# Fitting a helical minibinder to an acyl carrier protein

The starting design is a 92-residue minibinder that lays helix 1 along an acyl carrier protein from Paenibacillaceae, with helix 3 lending support.

Target sequence: MNRMEVLETLKTMIVENLEHTLPDEIHESDRIYEDLGIDSIMVLQLVVYMEEEFHVEVPEEDVDPAVFGTLGSLITFIEQLQAAQTA

Starting design: SNSSRRRRRRRRLRRLKELFKKHPKWIIDDAKRLVEERVKDEELKEELREEAEELEELAKELPKYEVEDIPDELFEEFQKRAIELFRKIREA

Predicted starting complex, target first:
Amino acid sequence: MNRMEVLETLKTMIVENLEHTLPDEIHESDRIYEDLGIDSIMVLQLVVYMEEEFHVEVPEEDVDPAVFGTLGSLITFIEQLQAAQTA
Amino acid sequence: SNSSRRRRRRRRLRRLKELFKKHPKWIIDDAKRLVEERVKDEELKEELREEAEELEELAKELPKYEVEDIPDELFEEFQKRAIELFRKIREA
């Protein structure tokens, strides 16, 4: 998947699985909490859905919270997991 | 199929319990930070501080169990309170 496809998939998950309203247009630069209203409890819920959708497993050891700072950093994190777990 | 959907839901629930058990400070520290940063009304801020402290005390119960043994009622209570606290912060 390219980054735009990942972004649209995340948008769908947030709207449908978390039942959270998002702007019609979202960007990689959008801050997850400050711009999109997605708090840390919602982030943990989102992790579970993205593991299923992207066929990855988020490590249980310390994950830098900065990966959840923006949609862009989250997409990069997903890409890194995919590369490490399917390469 | 209904059986496949139920298995996925059970796996998601187990995974979510693992994440909450592993990272309760992630939720608690974030809530406390946001109460201080976003809530302007002092009376409401004190109320939400107390809710965050209660949530923190409840979170201390999760590590006492293996994931398989976390009571559903305990986990549901923690999740419900966390969701409600963050909602109140957003609406403040």

Binder residues L16, L19, F20, W26 and I27 cover a hydrophobic patch that includes target I41, L44, V47 and V48. Around it, binder R12, R15 and R90 form salt bridges with target E52, E51 and D39, respectively.

All structures and effects described here come from computation, not laboratory measurement. Each variant is built on the template, the best design so far. Residues belong to the binder unless marked as the target's.

## The hydrophobic patch and its acidic rim

What does R12E/L19G/A82K/F86A do?

Result: It comes out far behind in the prediction. No reliable bound arrangement emerges, so explanations rest on the old contacts. R12E puts a negative charge where arginine paired with target E52, L19G and F86A strip side chains from target V47 and I41, and A82K brings charge beside that isoleucine. Any of these could contribute.

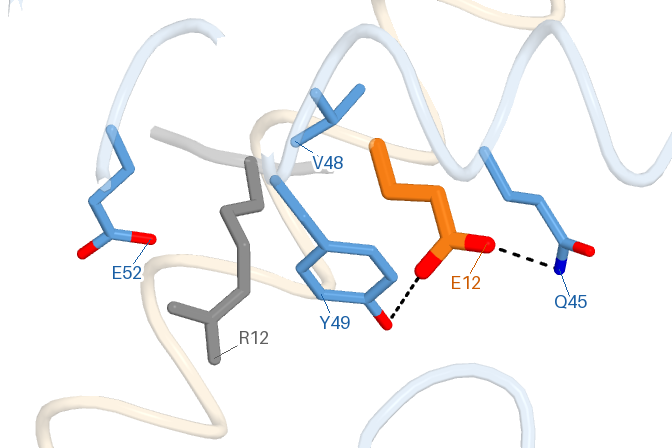
R12E near target Q45, V48, Y49 and E52, with the old side chain gray, the new one orange and target residues blue. The close-ups each come from a single predicted structure, whose polar contacts are dashed; the discussion ignores those that don't recur across predictions.

How does L19K/D30R fare?

Result: This is a much poorer predicted binder. K19 gives up leucine's contact with target V47 for salt bridges to target E51 and E60, while R30 keeps a hydrogen bond to target S40. L16 loses target L44, and W26 loses target F68. The new charge pairs apparently cannot replace hydrophobic packing.

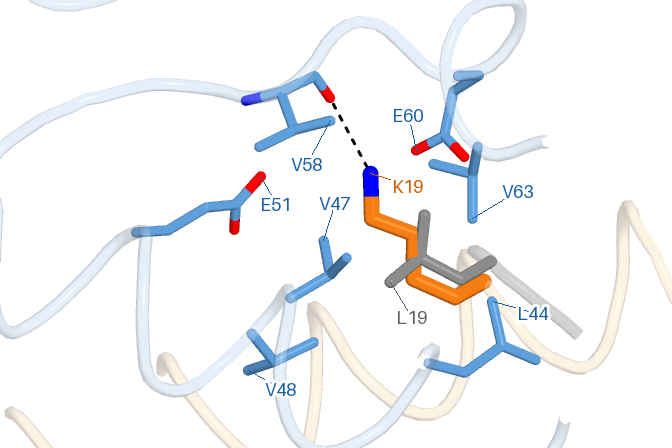
L19K among target L44, V47, V48, E51, V58, E60 and V63.

What happens with R12N/R38L?

Result: Predicted binding is about the same, and the template stays. N12 still touches target V48 but loses target Y49 and E52, while L38 rests on target Y33 as arginine did. R8 takes over the salt bridge to target E52, which may cushion the loss.

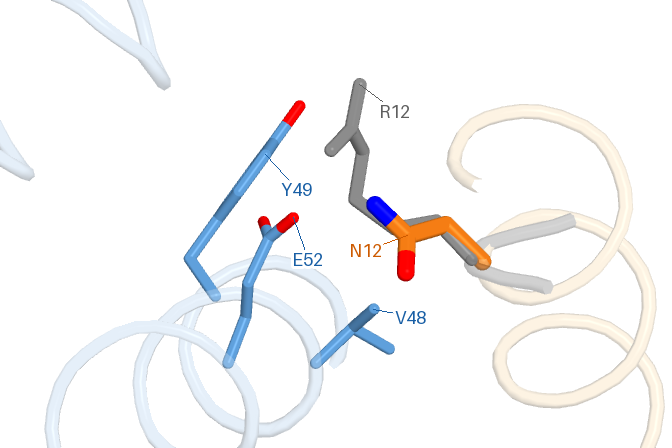
R12N beside target V48, Y49 and E52.

Where does R15L/L16G/K22L/Q79H land?

Result: It lands far behind in the prediction, without a dependable docking position. Leucine cannot reproduce R15's salt bridge to target E51 or its hydrogen bond to the target V58 backbone. Glycine removes L16's cover of target L44, Q45 and V48 and may loosen the helix. The other changes, near target E60 and Q45, could also matter.

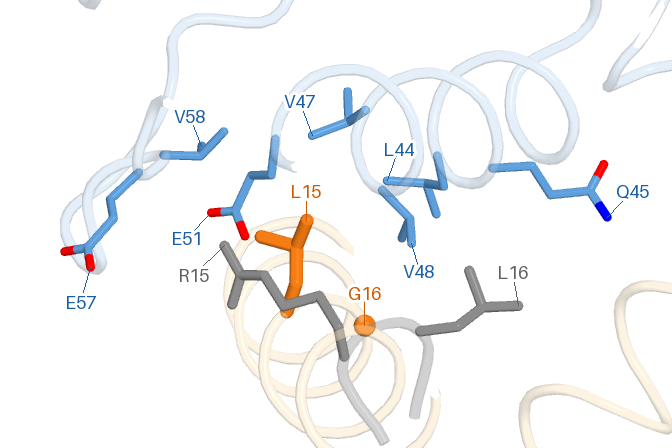
R15L and L16G with target L44, Q45, V47, V48, E51, E57 and V58.

## Around target S40, I41 and Q45

What follows from R38Q/I83E?

Result: The variant is roughly level in the prediction and is not kept. Q38 hydrogen-bonds to target Y33, E83 lies against target I41, which isoleucine only grazed, and K22 gains a salt bridge to target E60. Extra contacts need not bring an advantage.

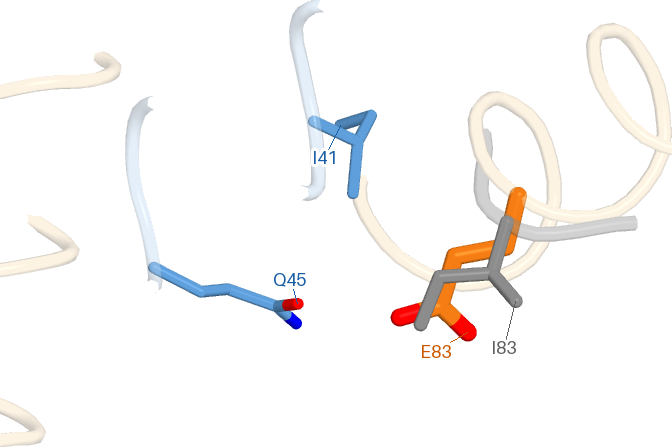
I83E next to target I41 and Q45.

How does I27M/D30T compare?

Result: The pair is predicted to diminish binding sharply. M27 keeps target I41 but loses target L44, T30 drops the hydrogen bond to target S40, and W26 leaves target F68. Flexible methionine may fill this spot less snugly than branched isoleucine, though neither change is tested alone.

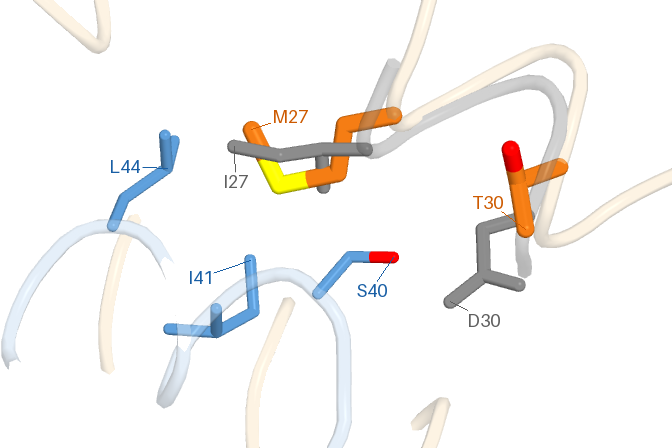
I27M and D30T by target S40, I41 and L44.

What is the effect of A82L/I83E?

Result: This is a better predicted binder and becomes the template. L82 offers target I41 a larger hydrophobic side chain, and E83 hydrogen-bonds to target Q45. Elsewhere, L19 reaches target L44 and E60. Since I83E made little difference alongside R38Q, leucine is a plausible contributor, but the two changes may work together.

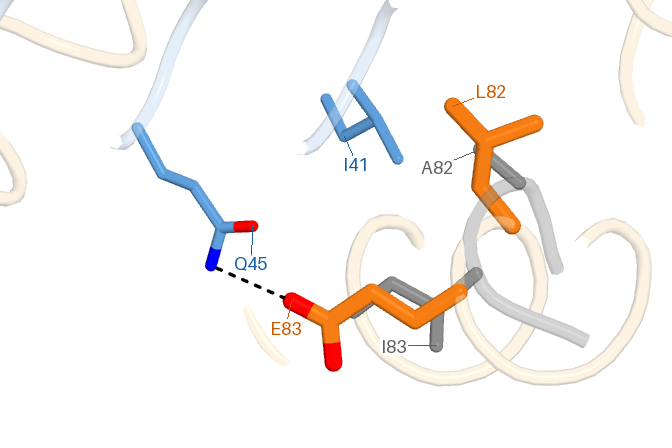
A82L and I83E facing target I41 and Q45.

## Helix 1 and the target's acidic loop

What does R15N/K22Y bring?

Result: It comes out far behind in the prediction. N15 retains target V48 but loses arginine's salt bridges to target E51 and E60 and its bond to the target V58 backbone. Y22 only brushes target E60. The binder shifts, and R12 parts from target E52, suggesting that long, positive side chains help anchor this end.

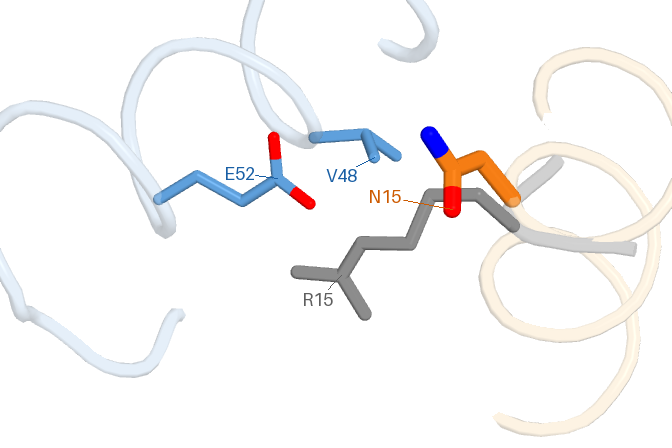
R15N near target V48 and E52, with the old binder laid onto the new pose.

How about L16A/L19K/K22Y/R38A?

Result: These changes are predicted to diminish binding greatly. A16 scarcely reaches target L44 and V48, while Y22 and A38 make no lasting contact. K19 again pairs with target E51 and E60 while losing target V47. Thinner hydrophobic cover is one likely cost.

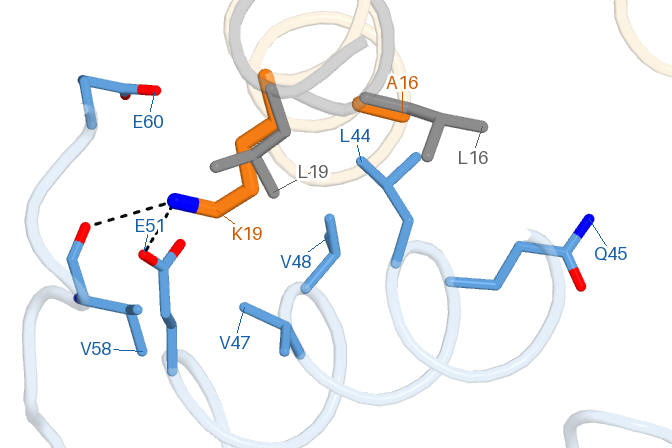
L19K and L16A amid target L44, Q45, V47, V48, E51, V58 and E60.

What comes of H23F/L34H?

Result: The variant comes out ahead in the prediction, and both changes carry forward. H23 hydrogen-bonded to the backbone of target E60 and V63, whereas F23 nestles among target L44, V63 and F68. H34 keeps leucine's contact with target Y33. A nonpolar ring probably suits the surroundings of position 23, although its effect is not isolated.

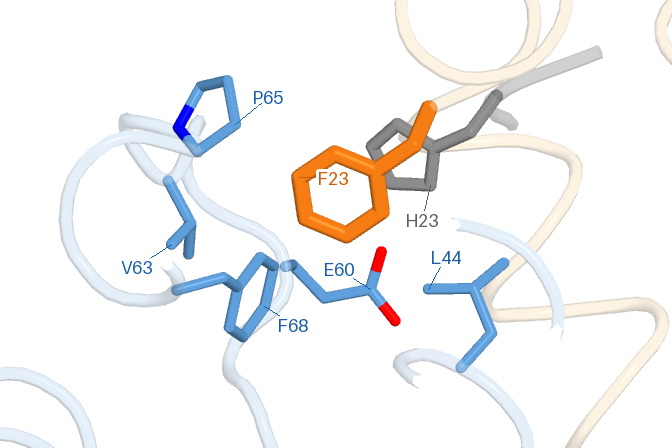
H23F with target L44, E60, V63, P65 and F68.

## The edge near target Y33 and beyond

Where does R33E/E50K leave the design?

Result: Predicted binding is essentially unchanged, so the template stands. Neither position holds a target contact before or after its charge is reversed.

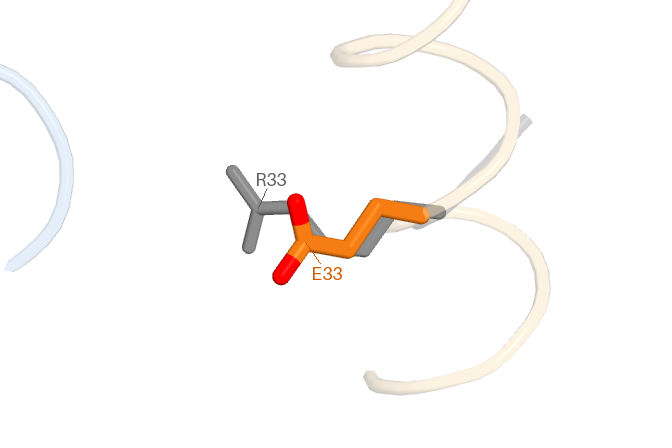
R33E, with no target residue close enough to draw.

What happens with R33E/R38K?

Result: It draws about level in the prediction and is set aside. E33 stays clear of the target, and position 38 exchanges a glancing touch on target Y33 for one on target E34. This edge seems tolerant.

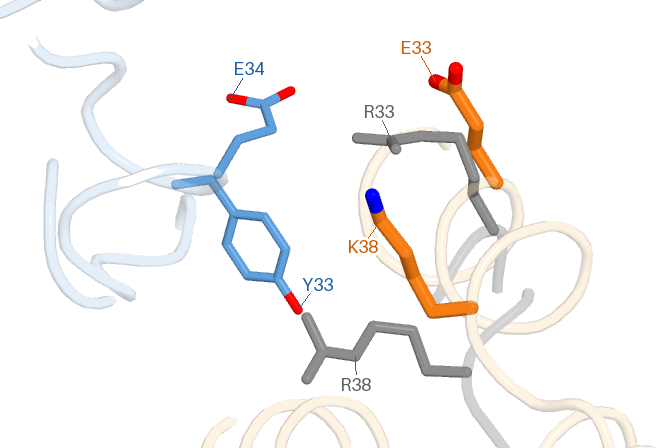
R38K and R33E with target Y33 and E34.

## Along the central face

How does R12H/R15F/F20L/L82Y fare?

Result: It is a far poorer predicted binder, with no trustworthy placement on the target. The arginines that paired with target E52 and E51 are gone, and tyrosine may crowd target I41. F20 had only skimmed target L44. The individual costs cannot be separated.

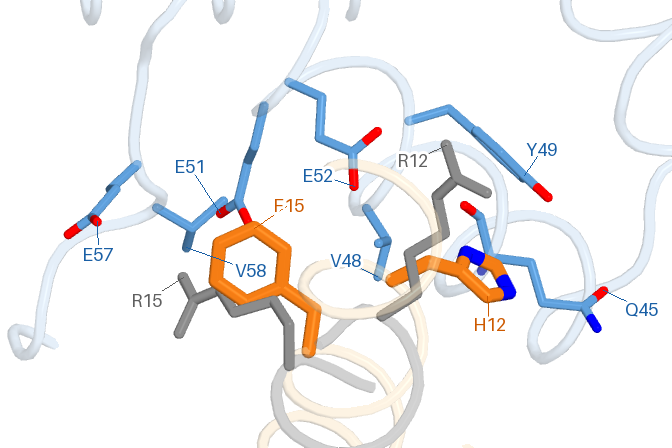
R15F and R12H near target Q45, V48, Y49, E51, E52, E57 and V58, with the variant laid onto the earlier design's pose.

What does F20I/P24L/K32F/P63A do?

Result: The set is predicted to boost binding and joins the template. I20 meets target I41, and F23 adds target V58, although D30 lets go of target S40. L24, F32 and A63 make no stable target contact. Replacing prolines may steady helices 1 and 2, but the contacts cannot establish that.

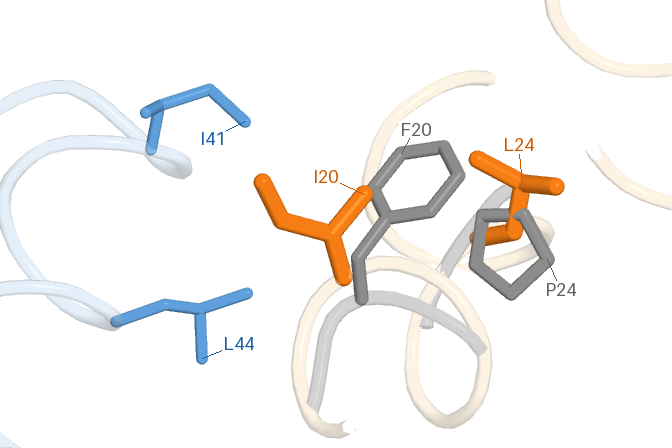
F20I and P24L with target I41 and L44.

What follows from L19I/I20Q/F23V/L82Q?

Result: The variant falls far behind in the prediction. V23 keeps target V63 but loses target L44, V58 and F68, and I19 trades target V58 for V48. Q20 moves from target I41 to L44, while Q82 adds a hydrogen bond to target S40. Losing the ring and placing polar amides on hydrophobic surface are both plausible costs.

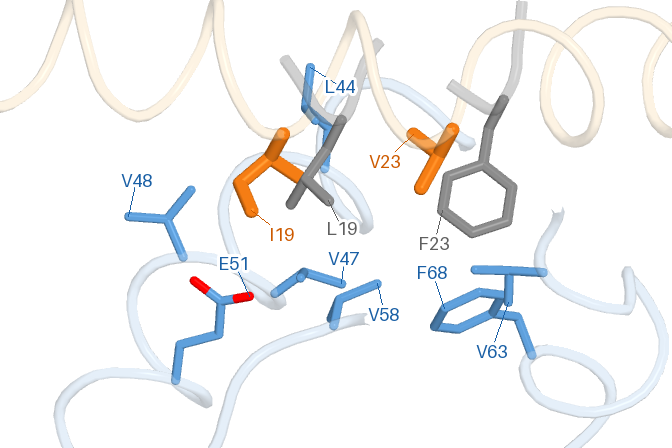
L19I and F23V among target L44, V47, V48, E51, V58, V63 and F68.

How does W26I/H34I compare?

Result: This is a much poorer predicted binder. W26 spanned target S40, V43, L44, P65 and F68, but I26 reaches only the proline. I34 preserves the contact with target Y33, so losing tryptophan's broad ring is the likelier, though unproven, cause.

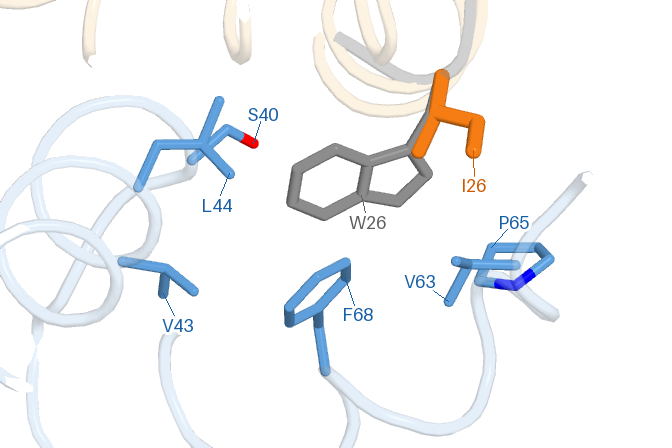
W26I beside target S40, V43, L44, V63, P65 and F68.

## The whole interface

The best design carries F20I/H23F/P24L/K32F/L34H/P63A/A82L/I83E and comes out far ahead of the start in the prediction.

Final design: SNSSRRRRRRRRLRRLKELIKKFLKWIIDDAFRHVEERVKDEELKEELREEAEELEELAKELAKYEVEDIPDELFEEFQKRLEELFRKIREA

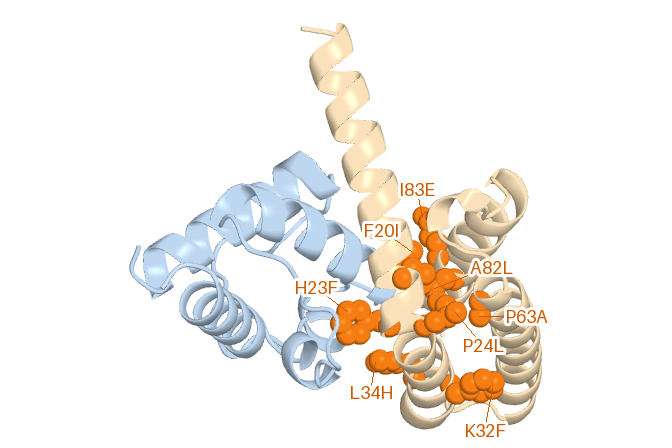
The final complex, with the target pale blue, the binder pale orange and side chains that differ from the start as orange spheres.

The predictions favor a hydrophobic center: leucines at binder positions 16 and 19 over target L44, large aromatics at 23 and 26 reaching target F68, and aliphatic side chains at 20 and 82 against target I41. Isoleucine appears to suit position 27. At the acidic rim they favor long, positive side chains, with R15 pairing with target E51 and K22 bonding to the target loop's backbone. R12 seems replaceable when a neighbor takes over its salt bridge, and positions 33, 38 and 50 look permissive.

Because the changes come in groups, these preferences remain inferences. Together, the predictions argue against shrinking the central side chains, making them polar or charged even to gain a salt bridge, and giving up R15.